# Mutating a nanobody against a DUF2934 domain-containing protein

The target is a DUF2934 domain-containing protein from Rhodospirillales.

Target sequence: MESAPIPVRLTLNESTAAALAEAADDLCSACDTDHFVAALDINHRLWLTLSRIASAKAWLDPNRHLADFVVSASRTAGRGLSDDKLEALVEINREVSKRLTSGRALPPIRQRAKLAWQERGRPYGVPLERWLIAEMERQAKAH

Starting nanobody, numbered sequentially along the chain: QVQLVESGGGLVQPGRSLRLSCAASGYTSSLFFMAWYRQAPGKQRELVASIIGEDSTAYADSVKGRFTISRDNGKNTVYLQMNSLKPEDTAVYYCNVNTGGYWGQGTQVTVSS

The predicted pose of the binder on its target:
């Protein structure tokens, strides 16, 4: 007989750090145009949400110029996106993710994010990255 | 080893112009973000202008229309053209790249009669 699951809770910073890392990895590992375009669409949605949260909470980091650049570059469906700009998108995601952990290791945060998603997102057919974006929105409203 | 060297500061009268330069060296990755910050005595450091890639720019409201950030393609140098200088622009100006924690020594700009 299985016991009731123990809920895994993420903070806003943990959900955001995990989402940024997942999006960066997806951009790096896309094996064809369809996967790459889907990865760009997720990154676009992520940064729209992050920009709104950062503005509402008066965060100074990431700065607005970086956020606006990422949103704009992620909208292109890959057209006109140079290798240098793609590298910049990946590096921006990873740098912001690292700063949000405040020196904590990212792999345990990502594992907790995956466990939470397996319980509360995956059974409803929501992909991990989209589920994390929704978690960011819920967590920003709760505080 | 990363180095940032700012230059071009000085003492000028209000309404005059200065051009700041920053040379970045020791980076192994692309410089996707370059920016100018300034810090007046007793104030917090503030972002003045930034450039991403070749031509994506942003400015603080207090300098829009007066300051222009630019960079040399293929060189790791960023510039700040400062026109119509005001006493309120008096500060040490610092460059920053890739939002890193490394800062140069800065260059003093003093705007005074």
């Amino acid at each position: 007989m299985e016991s009731a699951p123990i809920p895994v809770r993420l903070t806003l910073n943990e959900s955001t750090a995990a989402a940024l890392a997942e999006a960066a990895d997806d951009l790096c590992s896309a094996c064809d145009t369809d996967h790459f375009v889907a990865a760009l669409d997720i990154n676009h949605r992520l940064w729209l949400t992050l920009s709104r949260i950062a503005s509402a909470k008066a965060w100074l980091d990431p700065n607005r110029h970086l956020a606006d650049f990422v949103v704009s570059a992620s909208r292109t469906a890959g057209r006109g996106l140079s290798d240098d700009k793609l590298e910049a998108l990946v590096e921006i995601n990873r740098e912001v993710s690292k700063r949000l952990t405040s020196g904590r290791a990212l792999p345990p945060i990502r594992q907790r994010a995956k466990l939470a998603w397996q319980e509360r997102g995956r059974p409803y057919g929501v992909p991990l990255e989209r589920w994390l974006i929704a978690e960011m929105e819920r967590q920003a409203k709760a505080h | 080893q990363v180095q940032l060297v700012e230059s071009g500061g000085g003492l000028v009268q209000p309404g005059r112009s200065l051009r700041l330069s920053c040379a970045a060296s020791g980076y192994t990755s692309s410089l996707f973000f370059m920016a100018w910050y300034r810090q007046a005595p007793g104030k917090q450091r503030e972002l003045v202008a930034s450039i991403i890639g070749e031509d994506s720019t942003a400015y603080a409201d207090s300098v829009k229309g007066r300051f222009t950030i630019s960079r040399d393609n293929g060189k790791n140098t960023v510039y700040l053209q400062m026109n119509s200088l005001k006493p309120e622009d008096t500060a040490v100006y610092y460059c920053n790249v890739n939002t890193g924690g490394y800062w140069g020594q800065g260059t003093q700009v003093t705007v005074s009669s």

Every structure and outcome here is a computed prediction, and none has been measured.

1. Would S56->G, T57->I and T99->L together be predicted to mature affinity? Result: No, they erode predicted affinity, and the starting design remains the incumbent. In CDR2, G56 keeps a backbone hydrogen bond to target H65 but loses the one from the serine hydroxyl, while position 57 still only grazes that histidine. In CDR3, L99 trades a hydrogen bond to target R99 for packing against target L66 and E95. Binder F33 also loses contact with target N63, and the costs cannot be separated.

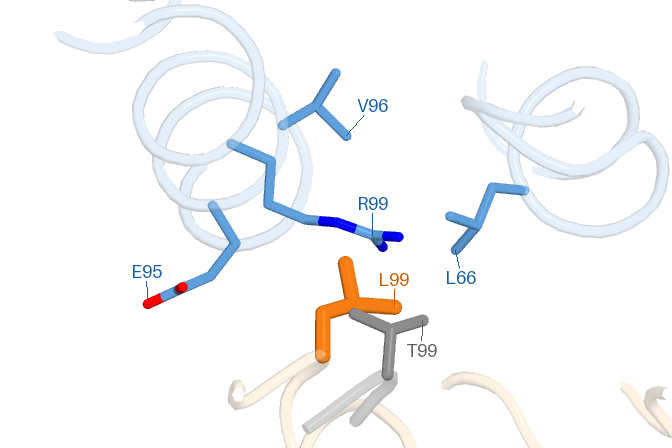
T99->L beside target L66, E95, V96 and R99, with the old side chain gray, the new one orange and target residues blue. Only one of the repeated predictions is pictured each time, with dashes for its possible hydrogen bonds; the text follows the consensus of the predictions, so the two can differ.

2. True or false: S30->G, I52->M and T57->N would cost the binder some predicted binding. Result: True, much of it is lost. In the incumbent, I52 of CDR2 rests against target H65, L66 and F69, whereas binder S30 and T57 hardly reach the target. Replacing branched isoleucine with flexible methionine is therefore a plausible cause, but the mutant cannot be placed reliably enough to check.

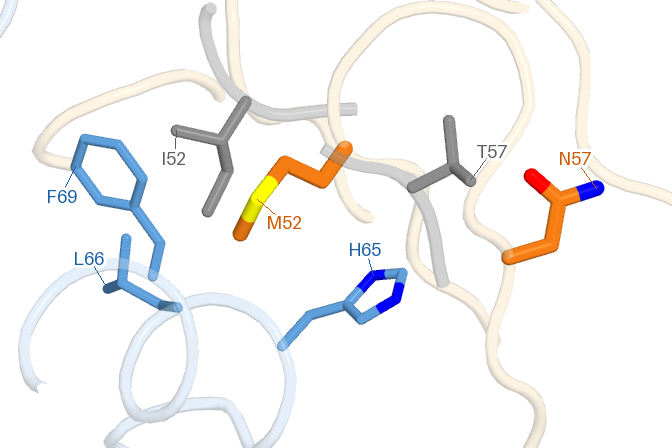
I52->M and T57->N with target H65, L66 and F69.

3. Is predicted complex formation favoured or disfavoured by S50->N and S56->H? Result: Strongly disfavoured. Both CDR2 serines hydrogen-bond to target H65 in the incumbent, and both give way to larger side chains. The mutant has no dependable docked structure, so this pair alone cannot show which replacement does the harm.

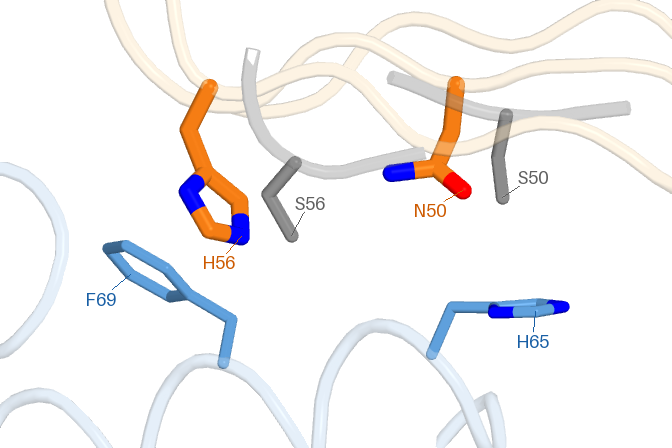
S56->H and S50->N with target H65 and F69.

4. Is the mutant with F32->E, S50->Y and T57->S predicted to be a stronger binder? Result: No, it is predicted to be far weaker. In CDR1, the incumbent's F32 lies against A88, E91 and I92 on a target helix. Glutamate would bring a negative charge to this partly nonpolar, partly acidic patch, while tyrosine removes the small serine bonded to target H65. Either could matter more than peripheral binder position 57, though the mutant's placement is uncertain.

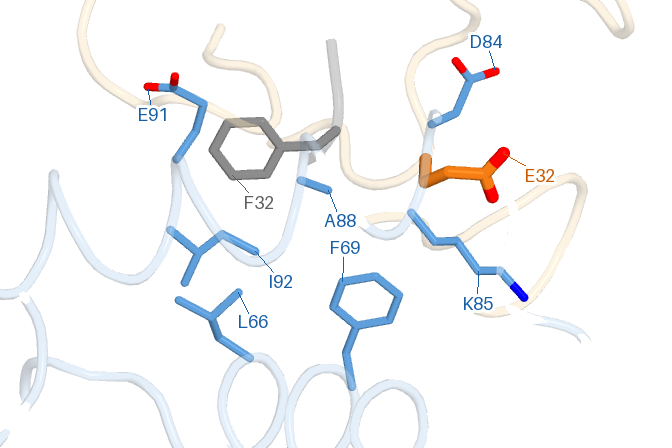
F32->E among target residues including A88, E91 and I92.

5. Would F32->Y, T57->P and T99->F count as affinity-maturing in the prediction? Result: No, computed affinity falls steeply, and no trustworthy complex emerges. Y32 adds a hydroxyl to a ring that sat against target A88, E91 and I92, P57 constrains the CDR2 backbone, and F99 removes the threonine that bonded to target R99. Any of these could contribute.

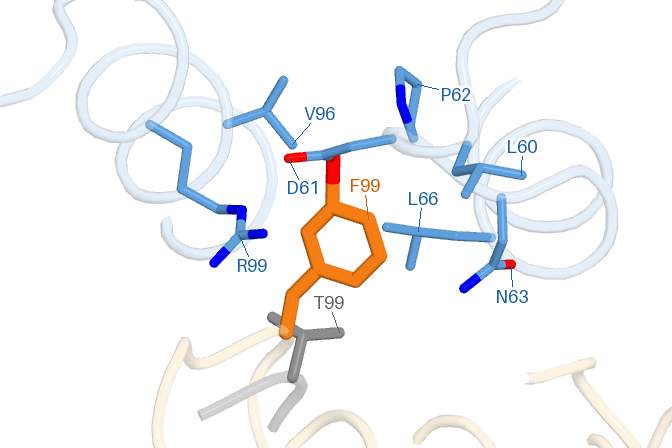
T99->F with nearby target residues including N63, L66, V96 and R99.

6. True or false: F32->V and S56->N would cost the binder some modelled binding. Result: True, modelled binding drops. The binder shifts, and V32 reaches target A88 but no longer E91 or I92. Binder N56 still hydrogen-bonds to target H65, although the backbone bond is gone. Valine is hydrophobic but may be too short to stand in for the ring.

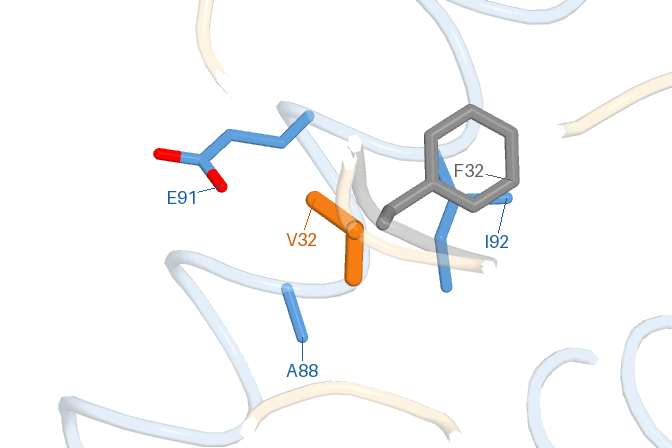
F32->V with target A88, E91 and I92, the old binder overlaid on the new pose.

7. Do S30->D and F32->S favour or disfavour the computed complex? Result: They disfavour it. Binder S32 keeps only target A88 from the patch that phenylalanine covered. Binder position 30, formerly just brushing target E87, now holds a negative charge near target E91. Lost packing and charge repulsion are both reasonable explanations.

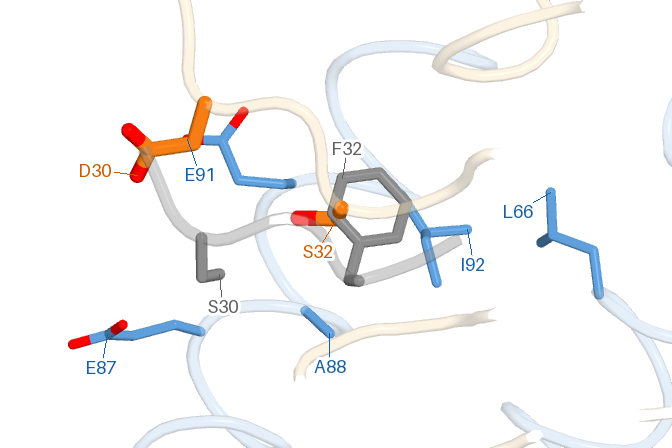
F32->S and S30->D with target L66, E87, A88, E91 and I92.

8. Is the mutant with S56->H and G101->N expected to bind more strongly? Result: Yes, it is predicted to be stronger and becomes the incumbent, carrying both mutations forward. H56 gives up the serine's hydrogen bonds to target H65 and settles against target F69, a suitable partner for a flat ring. Binder E54 gains packing and a backbone hydrogen bond with target D84, although binder D55 comes close to that like charge. N101 in CDR3, like the glycine before it, makes no consistent contact. The contacts point to H56, but neither mutation is tested alone.

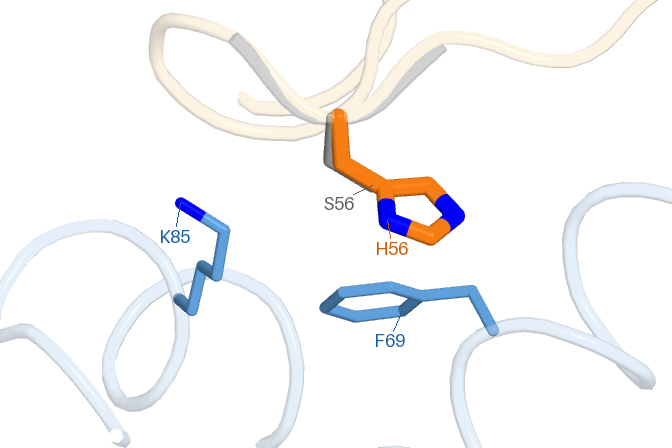
S56->H with target F69 and K85, the old binder overlaid on the new pose.

9. Would F32->A with T99->L be expected to mature affinity? Result: No, predicted affinity erodes. A32 still touches target A88 and E91 but loses I92 and E95, which the ring reaches in this incumbent. L99 keeps contact with target L66 but loses the side-chain and backbone hydrogen bonds to target R99. New packing between binder N98 and target E95 apparently does not compensate.

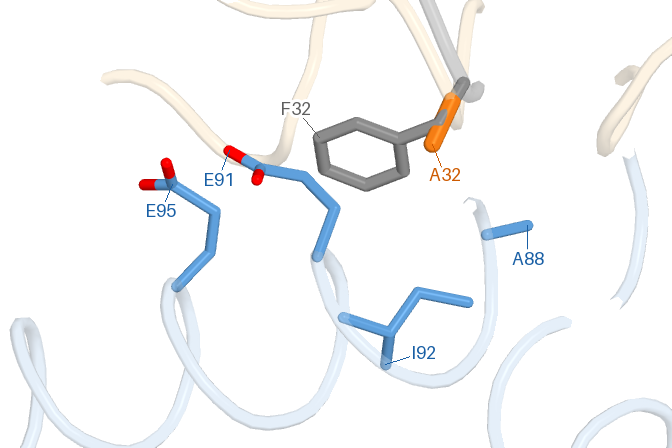
F32->A with target A88, E91, I92 and E95.

10. True or false: S50->Y and G100->I would reduce predicted binding. Result: True, and by a large margin. Y50 leans on target H65 without the serine's hydrogen bond, while binder position 100 still only skims target R99. Elsewhere, binder S30 loses a hydrogen bond to target E87, binder D55 loses a salt bridge to target K85, and binder F32 loses target A88 while gaining L66. Binder T99 picks up target N63. The bulky tyrosine may be disturbing the fit across the interface.

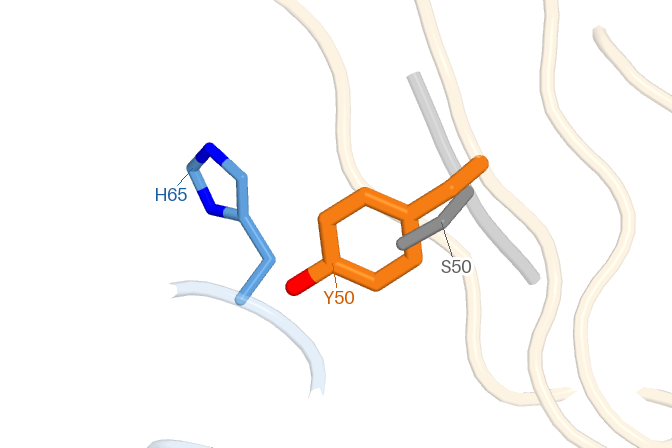
S50->Y beside target H65.

11. Is modelled complex formation favoured or disfavoured by F32->G, S50->L and A58->E? Result: Heavily disfavoured, with no reliable binding arrangement. G32 removes the ring that covers target A88, E91, I92 and E95. L50 has no hydroxyl to offer target H65, and E58 replaces a small alanine next to that same histidine. With so much altered, no single mutation can take the blame.

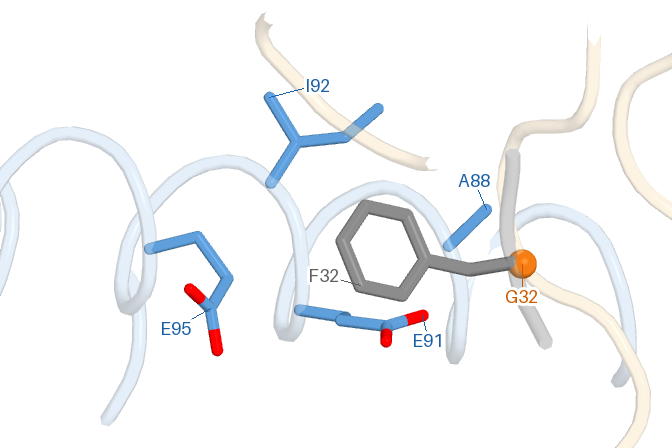
F32->G with target A88, E91, I92 and E95.

12. Is the mutant with E54->D, D55->L and T99->L a stronger binder in the prediction? Result: No, it is predicted to bind about as well, and the incumbent stays. In CDR2, the shorter D54 loses its hold on target D84. L55 packs against target D84 and K85, shedding both a repulsion and a salt bridge. L99 keeps target L66 and the backbone bond to target R99, exchanging the side-chain bond for contact with target V96. As the binder shifts, its S30 and F32 lose target E87 and A88, respectively. Gains and losses may roughly cancel.

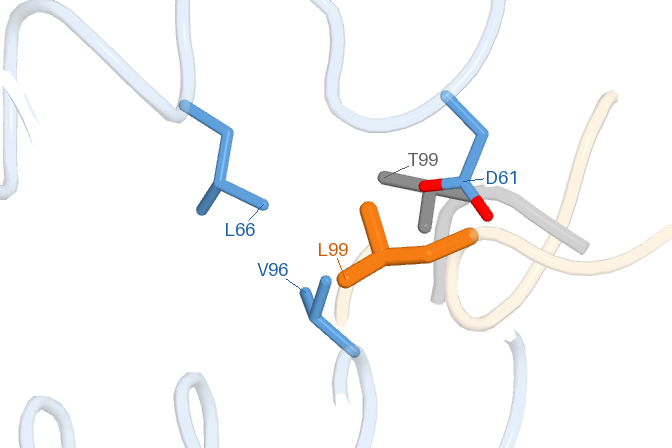
T99->L with target D61, L66 and V96, the old binder overlaid on the new pose.

13. Would S50->N and D55->Y mature the computed affinity? Result: No, they erode it severely, leaving the binder's position unresolved. Y55 cannot form the aspartate's salt bridge to target K85, and N50 replaces the serine bonded to target H65. Mutant 12 tolerates losing that bridge, so suspicion falls more on N50, although the tyrosine's bulk could also matter.

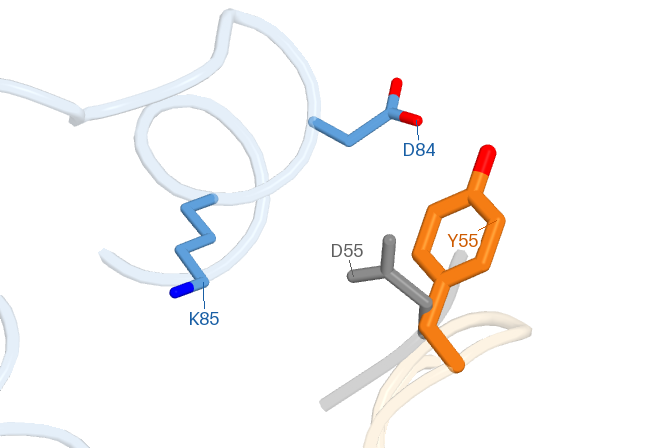
D55->Y with target D84 and K85.

14. True or false: S50->N and Y59->F would cost the binder some expected binding. Result: True, the predicted loss is large, and no credible complex is found. Binder Y59 makes only glancing contact with target H65, and phenylalanine merely removes its hydroxyl. S50->N is the likelier cause, since every mutant carrying it fares very poorly. Asparagine can form hydrogen bonds but may not fit where serine meets that histidine.

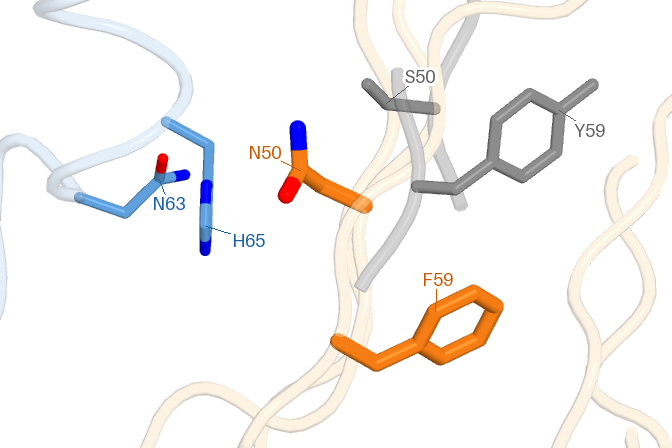
S50->N and Y59->F with target N63 and H65.

15. Do F32->Y and D55->G favour or disfavour predicted complex formation? Result: They disfavour it sharply, and the mutant's contacts cannot be trusted. G55 removes the charge paired with target K85 and may loosen CDR2. Y32 accompanies a large loss, as in mutant 5, suggesting that the target patch around A88 and I92 accommodates an added hydroxyl poorly. Neither mutant isolates that effect.

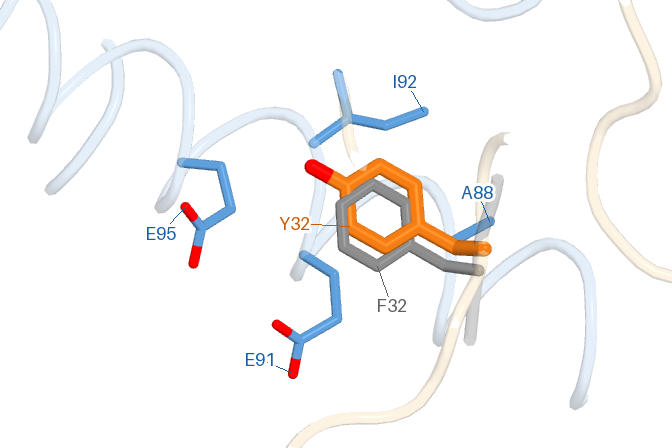
F32->Y with target A88, E91, I92 and E95.

16. Is the mutant with E54->K, A58->H and G100->F modelled as a stronger binder? Result: No, it is modelled as much weaker. K54 still touches target D84 and removes the charge repulsion, but loses the backbone hydrogen bond. H58 contacts target H65 as alanine did. F100 reaches target E95, where glycine only grazed target R99, and binder Y37 gains a hydrogen bond to target N63. However, binder S30, S50 and D55 lose their polar links to target E87, H65 and K85, respectively, which probably outweighs the gains.

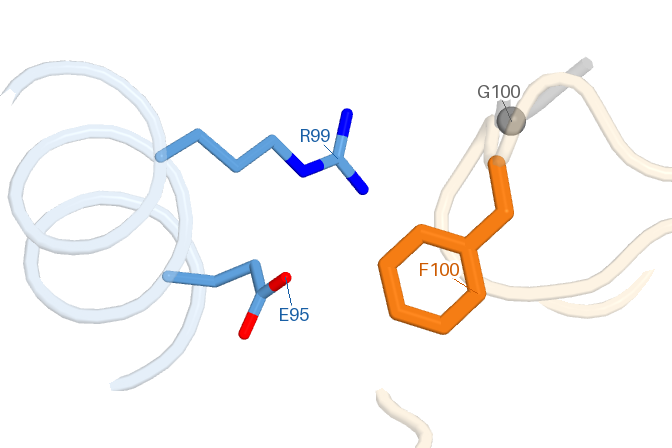
G100->F with target E95 and R99, the old binder overlaid on the new pose.

17. Would F33->Y, A58->E and T99->L be predicted to mature affinity? Result: Yes, predicted affinity improves, and all three pass into the new incumbent. In CDR1, Y33 keeps the ring's contact with target L66 and adds a hydrogen bond to target N63. E58 stays against target H65, though near the like charge of target D68. L99 extends its packing from target L66 to I92 and E95, keeping only the backbone bond to target R99. Binder N101 now hydrogen-bonds to that arginine, while binder I52 loses target L66. T99->L brings no overall gain in mutants 1, 9 and 12, so the credit belongs to the combination.

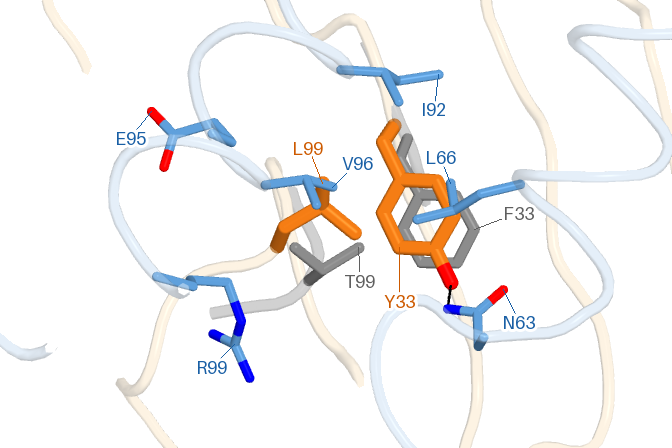
T99->L and F33->Y with target N63, L66, I92, E95, V96 and R99.

18. True or false: I52->L, N98->S and L99->T would cost the binder some computed binding. Result: True, a great deal is lost, and the docking becomes uncertain. L52 reshapes the side chain that meets target F69, S98 shortens one that scarcely reaches target E95, and T99 removes the leucine lying against target L66, I92 and E95. Earlier incumbents tolerate T99, and mutant 2 also suffers badly when I52 changes, so binder position 52 is a plausible but unproven cause.

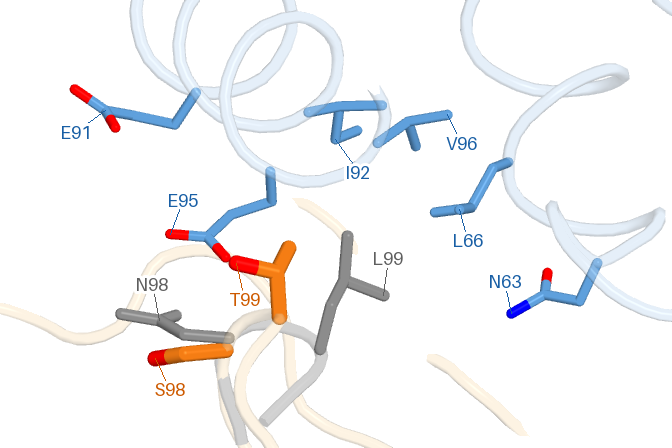
L99->T and N98->S with target residues including L66, I92 and E95, the mutant overlaid on the earlier design's pose.

The best design overall is mutant 17, which carries F33->Y, S56->H, A58->E, T99->L and G101->N. It is predicted to bind far better than the starting nanobody, and its interface is modelled with confidence.

Final sequence: QVQLVESGGGLVQPGRSLRLSCAASGYTSSLFYMAWYRQAPGKQRELVASIIGEDHTEYADSVKGRFTISRDNGKNTVYLQMNSLKPEDTAVYYCNVNLGNYWGQGTQVTVSS

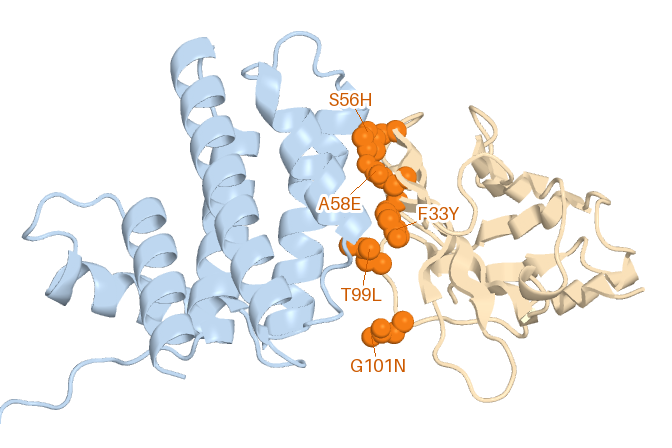
The whole final complex, with the target pale blue, the binder pale orange and side chains that differ from the start as orange spheres.

The predictions favour a binder that keeps three original residues: F32 as a nonpolar ring against target A88, E91 and I92, S50 as a small hydrogen-bonding partner for target H65, and I52 as a branched hydrophobe against target F69. Every mutant that replaces one of them fares worse, although each also carries other mutations.

Around this core, the predictions favour a ring at binder position 56, where histidine meets target F69, introduced together with N101, which ends up bonded to target R99. They also favour the combination of binder Y33 bonding to target N63, binder L99 packing against target L66, I92 and E95, and binder E58 beside target H65. Binder S30, E54 and D55 supply polar links to target E87, D84 and K85, though these appear more exchangeable.

The predictions argue against shrinking binder F32 or making it more polar, enlarging S50, or assuming that another hydrophobe can replace I52. Bulky residues at binder position 100 and an acid at position 30 also deserve caution, as they appear only in mutants predicted to bind more weakly.